# Substitutions in a nanobody against an HTH iclR-type domain

An exposed strand edge offers backbone hydrogen bonds to almost any sequence, so the chemical problem is to pair with it while also fitting the side chains around it. In this target, an HTH iclR-type domain-containing protein from candidate division MSBL1, the strand lay beside a helix with both aliphatic and acidic residues. All structures and binding outcomes here were computed, and none was measured.

Target sequence: MDKVIDEVLGPLADDYSIRILAATRDDGKTVRKLSRELDIPIATCYRRVKELVDANLLEVVDKKLTQEGKRATVLRTNVSFLQVSFEFEDRELKISIEPSEE

Starting nanobody: QVQLQESGGGLVQSGGSLRLSCAASRNDIILDEMGWYRQAPGNQRELVASITLGGIINYVDSVKGRFTISRDIAENTVYLQMNSLNPEDTAVYYCKGVKKYGFISIIYWGKGTQVTVSS

Computed backbone of the complex, before any changes:
């Protein structure tokens, strides 16, 4: 299966990735906030965020200074709509992707 | 993923012309079909024009003879030349791209560009 298809279907089959995308729909969030809010182990959360950014489903929208004086990336979902449908009579799988509004 | 970027929208007087462009973000993925849809307030998004990689072109009846779709495959870009515009053409125009992998179709949409035709 082509890499492009895996980049869309892979996250949809992954609970952590879906929850990250949903949690960053309206507001940008840091990885640490996502890890706490969604109860995702921090190392796993970083890895999923990297995969979602590489797939252009999540984007860096800001960098914030933490209380510890370090820079944290702020992430937001790069799509407003993602639909997967299978039409039995046509035997066709459709994946529709709409970008986020700015 | 592929991102589509529209440009060329704006305000134009009735009888005027506009040329829309839509570029895909990846040149290594050749889309099997590209096209334009439009949506006026209160209406559903409707097909305006489409062009396949093989050169098959479709237009909605209301734009035939006035609009011309074309494509630069090497630049992964589709164009819509809109002539003899009238106020009923006022809408947000969305670029659509389709990539087919056998029985799987991936449909990409742009953010849209506003076209406003004044009387």
């Amino acid at each position: 299966m082509d890499k492009v298809i895996d980049e869309v279907l892979g996250p949809l089959a992954d609970d952590y990735s879906i929850r990250i995308l949903a949690a960053t729909r309206d507001d940008g969030k840091t990885v640490r906030k996502l890890s706490r809010e969604l109860d995702i182990p921090i190392a796993t959360c970083y890895r999923r965020v990297k995969e979602l950014v590489d797939a252009n489903l999540l984007e860096v929208v800001d960098k914030k200074l933490t209380q510890e004086g370090k820079r944290a990336t702020v992430l937001r979902t790069n799509v407003s709509f993602l639909q997967v449908s299978f039409e039995f009579e046509d035997r066709e799988l459709k994946i529709s992707i709409e970008p986020s509004e700015e | 993923q592929v991102q589509l970027q529209e440009s060329g929208g704006g305000l134009v007087q009735s009888g005027g012309s506009l040329r829309l462009s839509c570029a895909a973000s990846r040149n290594d993925i050749i889309l099997d079909e590209m096209g334009w849809y439009r949506q006026a307030p209160g209406n559903q998004r409707e097909l305006v024009a489409s062009i396949t990689l093989g050169g098959i072109i479709n237009y909605v009846d209301s734009v035939k003879g006035r609009f011309t779709i074309s494509r630069d495959i090497a630049e992964n870009t589709v164009y819509l030349q809109m002539n003899s515009l009238n106020p009923e053409d006022t809408a947000v125009y969305y670029c659509k791209g389709v990539k087919k992998y056998g029985f799987i179709s991936i449909i990409y949409w742009g953010k849209g560009t506003q076209v406003t035709v004044s009387s």

Numbering runs sequentially along each chain, without an antibody scheme. At the start, the binder's CDR3 residues F103, S105 and I107 and framework W109 paired backbone to backbone with target L93, I95 and I97. Binder Y101 and I104 touched target I5 on the helix, and the binder's N-terminal Q1 lay against target V4 and V8. Each variant was compared with its parent, the best design up to that point.

## K99->Y/Y101->N

The K99->Y/Y101->N variant was predicted to bind more strongly and became the parent. Binder K99 had made no steady contact, whereas tyrosine hydrogen-bonded to target D2 and lay against D2, V4 and I5. Binder N101 kept the contacts with target D2 and I5 and added a hydrogen bond to D2. Either substitution could have helped, since both gave the acid a donor.

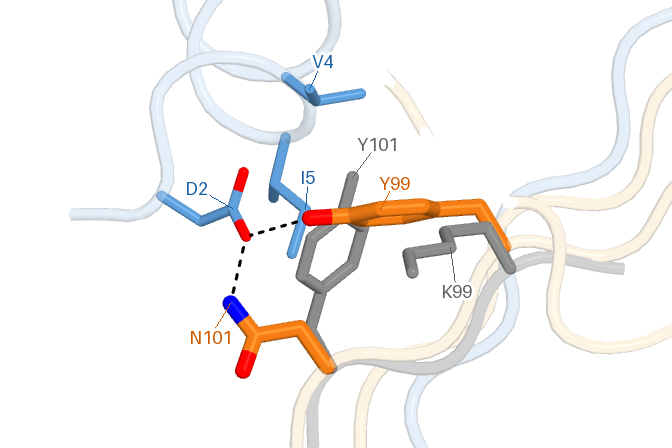
K99->Y/Y101->N beside target D2, V4 and I5, with old side chains gray, new ones orange and target residues blue. Throughout, dashed lines are the polar contacts of just the one model drawn; the discussion ignores those that don't recur across predictions.

## S105->G/I106->W

Bearing S105->G/I106->W, the binder was predicted to bind far less strongly and could not be placed reliably. In the parent, S105 paired with the target strand and I106 nestled among target V4, I5, I95 and I97. Glycine may have loosened the pairing, or tryptophan overfilled the hollow.

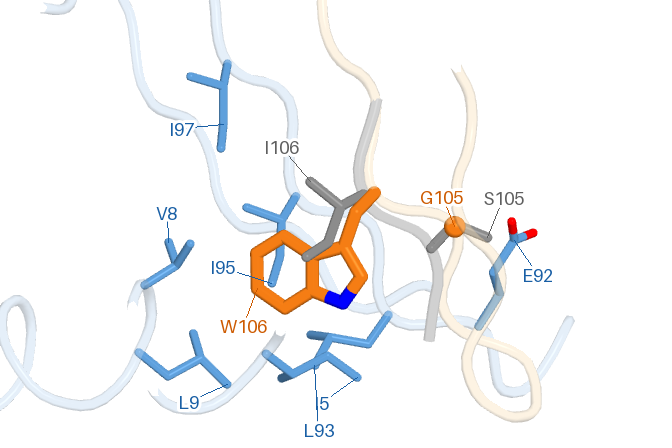
S105->G/I106->W laid onto the parent's pose, near target I5, V8, L93, I95 and I97.

## Y99->F/F103->Y

The computed verdict on Y99->F/F103->Y was essentially unchanged binding. Without the hydroxyl, binder F99 lost target D2 and V4 and kept only I5, while binder Y103 gained contact with target R91. The effects may have been small or may have cancelled.

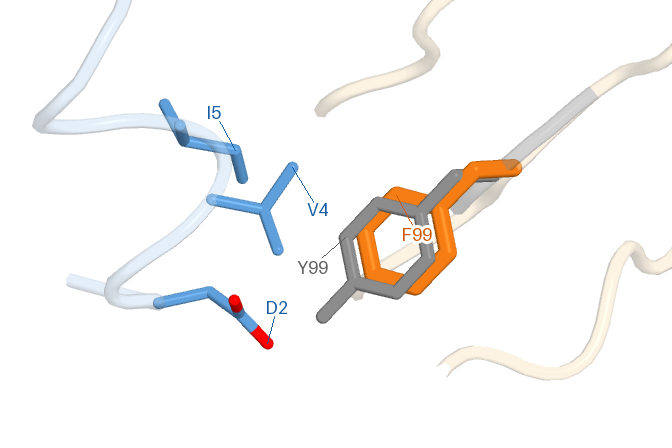
Y99->F beside target D2, V4 and I5.

## I104->Q/Y108->M

I104->Q/Y108->M was expected to leave affinity about intact. Glutamine still rested on target I5 and L93, suggesting that this contact did not require a fully hydrophobic residue. Methionine only grazed target I97, where the tyrosine had packed.

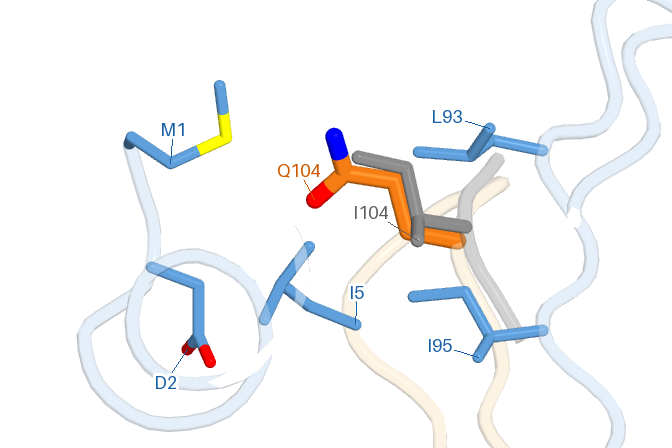
I104->Q near target I5, L93 and I95.

## F103->W/I107->V

In silico, the affinity of F103->W/I107->V was on par with the parent's. Tryptophan reached target F86 and R91, and valine touched target K94 instead of S96. Both kept their backbone hydrogen bonds, which may explain the tolerance.

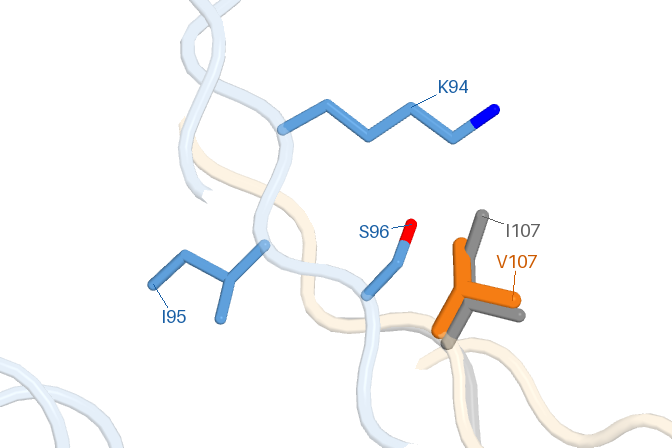
I107->V beside target K94, I95 and S96.

## Y99->H/I107->T

With Y99->H/I107->T, modelled binding held steady. Histidine preserved the hydrogen bond to target D2 but gave up V4 and I5. Threonine, a good strand former, lost target S96 while staying paired with I95 and I97.

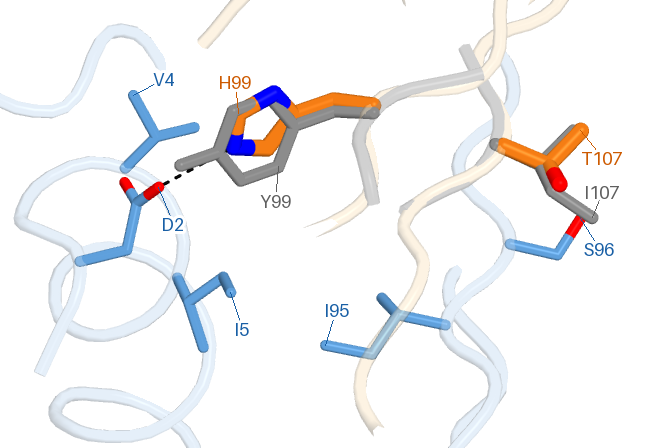
Y99->H/I107->T with target D2, V4, I5, I95 and S96.

## F103->Y/I107->H

The F103->Y/I107->H variant was predicted to bind more strongly, and both substitutions were carried forward. Tyrosine added packing against target R91, and histidine exchanged target S96 for K94, with backbone pairing intact. Polar rings plausibly suited these long basic side chains. However, both contacts had appeared separately in neutral variants, so they did not fully explain the gain.

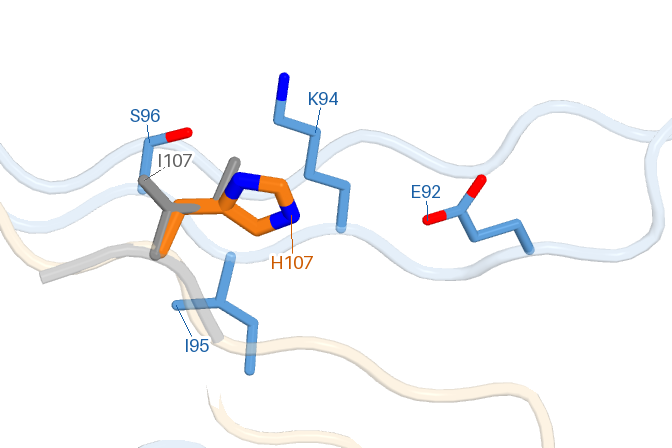
I107->H beside target E92, K94, I95 and S96.

## Y99->I/I106->M

Bearing Y99->I/I106->M, the binder was expected to bind less strongly. Isoleucine touched only target M1, abandoning D2, V4 and I5. Methionine reached target V8 but lost V4 and I97. Either change could have weakened the hold on the helix.

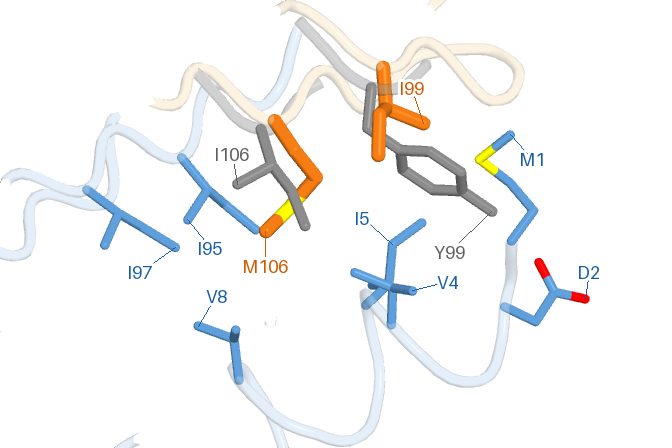
Y99->I/I106->M among target M1, D2, V4, I5, V8, I95 and I97.

## Y103->K/I104->R

The computed verdict on Y103->K/I104->R was improved binding, making it the parent. Lysine kept contact with target R91 despite their like charges, and added packing on E92 and a hydrogen bond to the D90 backbone. Arginine lay on target I5 and L93 as isoleucine had, while binder S105 lost its hydrogen bond to target E92. The nearby acids may have favored the added positive charge, though neither substitution was tested alone.

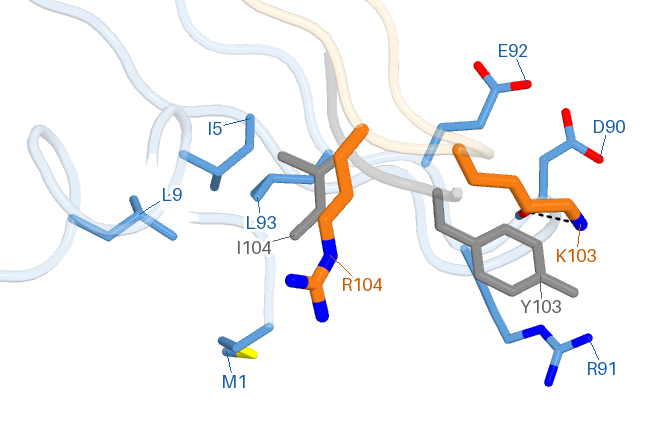
Y103->K/I104->R near target I5, D90, R91, E92 and L93.

## N101->Q/I106->L

N101->Q/I106->L was expected to lower affinity. Glutamine still touched target D2 but no longer hydrogen-bonded to it. Leucine traded target I97 for V8, and binder Q1 lost its contacts with target V4, E7 and V8. Moving the side-chain branch may have disturbed the fit between helix and strand.

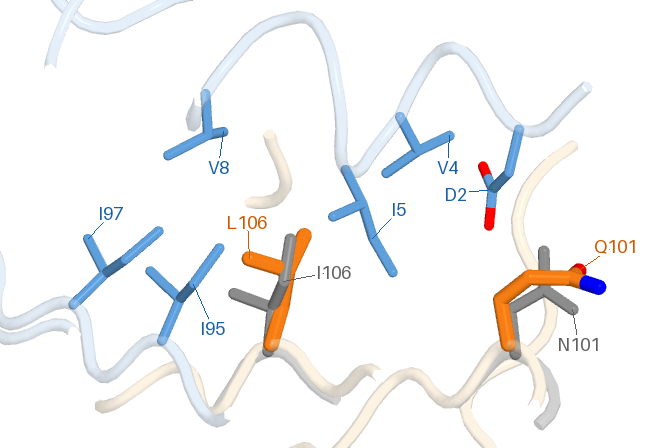
N101->Q/I106->L with target D2, V4, I5, V8, I95 and I97.

## D28->S/N101->Y

In silico, D28->S/N101->Y roughly matched the parent's affinity. Binder position 28, in CDR1, made no steady contact before or after. Tyrosine stayed against target D2 without the asparagine's hydrogen bond, suggesting that bond was dispensable.

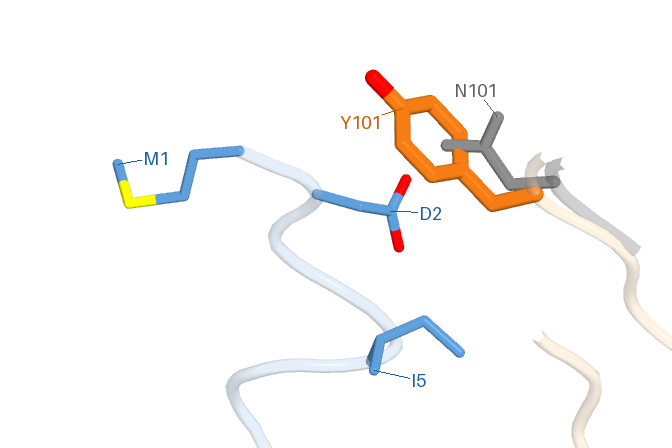
N101->Y beside target M1, D2 and I5.

## I30->R/N101->Y

With I30->R/N101->Y, predicted binding held steady. Neither residue at binder position 30 engaged the target steadily. Tyrosine again gave up the hydrogen bond to target D2, and binder Q1 lost one to target E7, at no evident net cost.

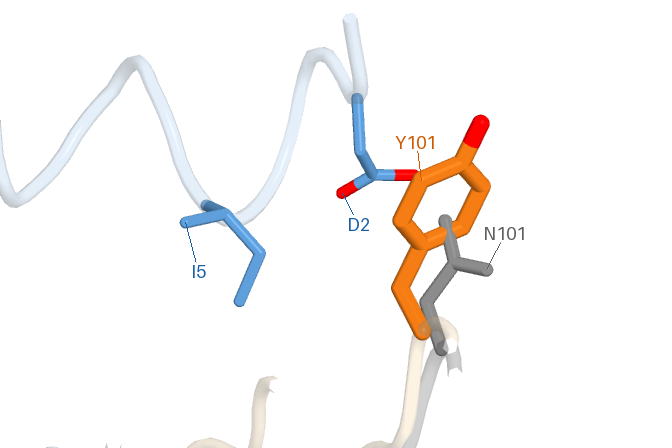
N101->Y beside target D2 and I5.

## Y99->Q/H107->W

The Y99->Q/H107->W variant was predicted to bind far more weakly. Glutamine only brushed target D2 and V4, and binder Q1 lost its helix contacts. Tryptophan kept the pairing and target K94 while adding S96, so the missing tyrosine seemed the likelier cause, though the indole's bulk could have contributed.

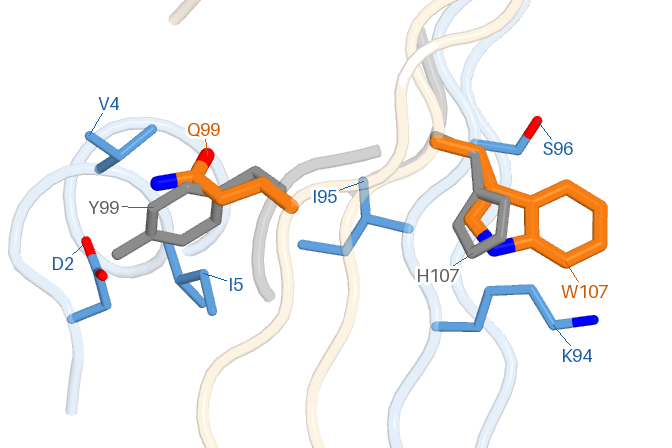
Y99->Q/H107->W with target D2, V4, I5, K94 and S96.

## Y99->K/K103->F

Bearing Y99->K/K103->F, two returns to starting residues, the binder bound far less strongly in the model. Binder K99 scarcely reached target M1 and made none of the tyrosine's contacts. Binder F103 stayed paired with target L93 but lost D90, R91 and E92. A restored hydrogen bond from binder S105 to target E92 did not compensate.

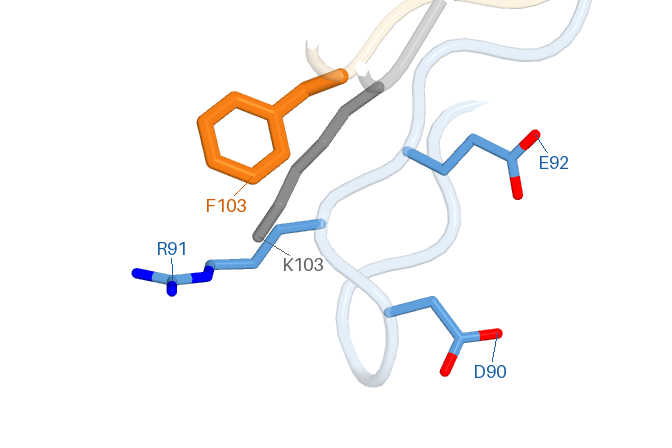
K103->F beside target D90, R91 and E92.

## K103->H/I106->L

The computed verdict on K103->H/I106->L was reduced binding. Histidine hydrogen-bonded to the backbone of target R91 instead of D90 and lost the lysine's packing. Leucine again exchanged target I97 for V8 as binder Q1 lost its helix contacts.

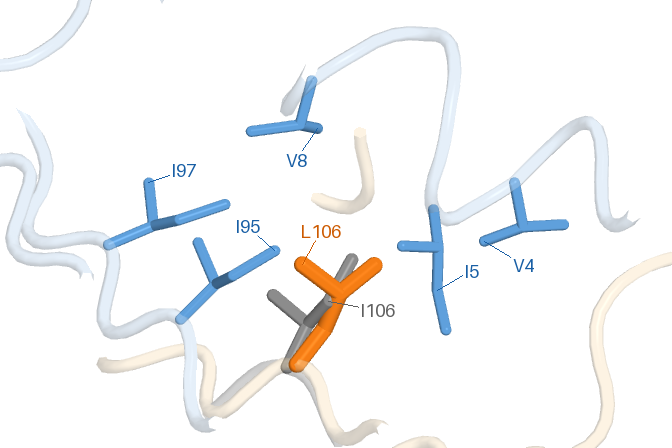
I106->L among target V4, I5, V8, I95 and I97.

## S105->D/I106->L

S105->D/I106->L was expected to lower affinity sharply, and no reliable binding geometry emerged. The other leucine variants had suffered less, which cast suspicion on aspartate. It is a poor strand former and would have placed negative charge near target E92.

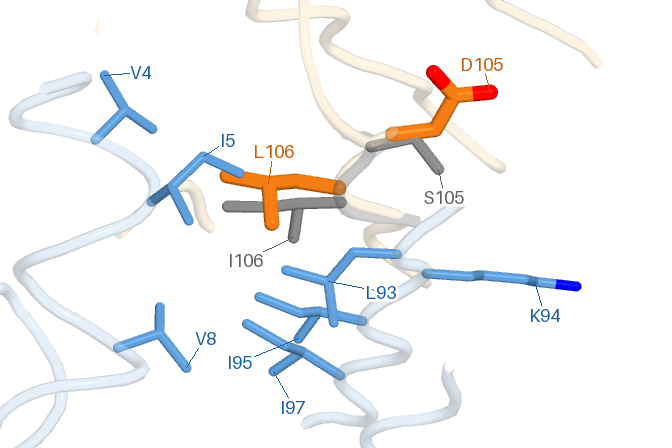
S105->D/I106->L laid onto the parent's pose, near target V4, I5, V8, L93, I95 and I97.

## The final design and what the predictions favored

The best design was the Y103->K/I104->R variant, predicted to bind far more strongly than the start, with a confidently modelled interface. Altogether it carried K99->Y/Y101->N/F103->K/I104->R/I107->H.

Final sequence: QVQLQESGGGLVQSGGSLRLSCAASRNDIILDEMGWYRQAPGNQRELVASITLGGIINYVDSVKGRFTISRDIAENTVYLQMNSLNPEDTAVYYCKGVYKNGKRSIHYWGKGTQVTVSS

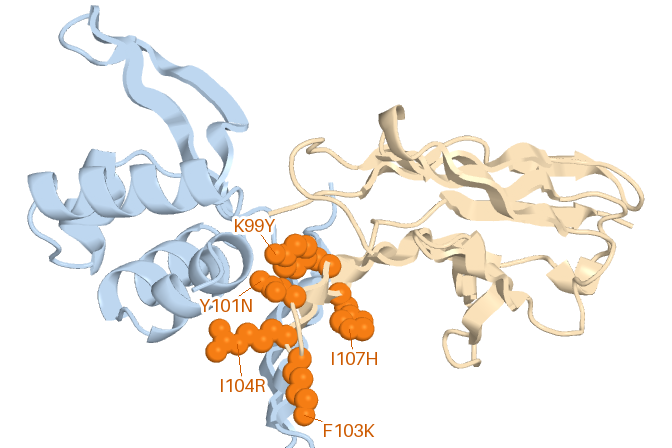
The final complex, with the target pale blue, the binder pale orange and side chains that differ from the start as orange spheres.

The predictions favored a binder that paired with target L93, I95 and I97 through the backbones of positions 103, 105, 107 and 109 while also holding the helix. Because substitutions came in pairs, individual preferences remain inferences. Binder position 99 appeared to want a ring near target D2 and I5: tyrosine made the fullest contacts, and phenylalanine and histidine were tolerated. Isoleucine suited position 106, bridging helix and strand.

Binder K103 with R104 was favored near the target's acidic residues. Position 107 accepted several modest-sized side chains, with histidine in the best design, while 101 and 108 were forgiving. The predictions argued against isoleucine, glutamine or lysine at binder position 99, glycine or aspartate in place of S105, and leucine, methionine or tryptophan in place of I106.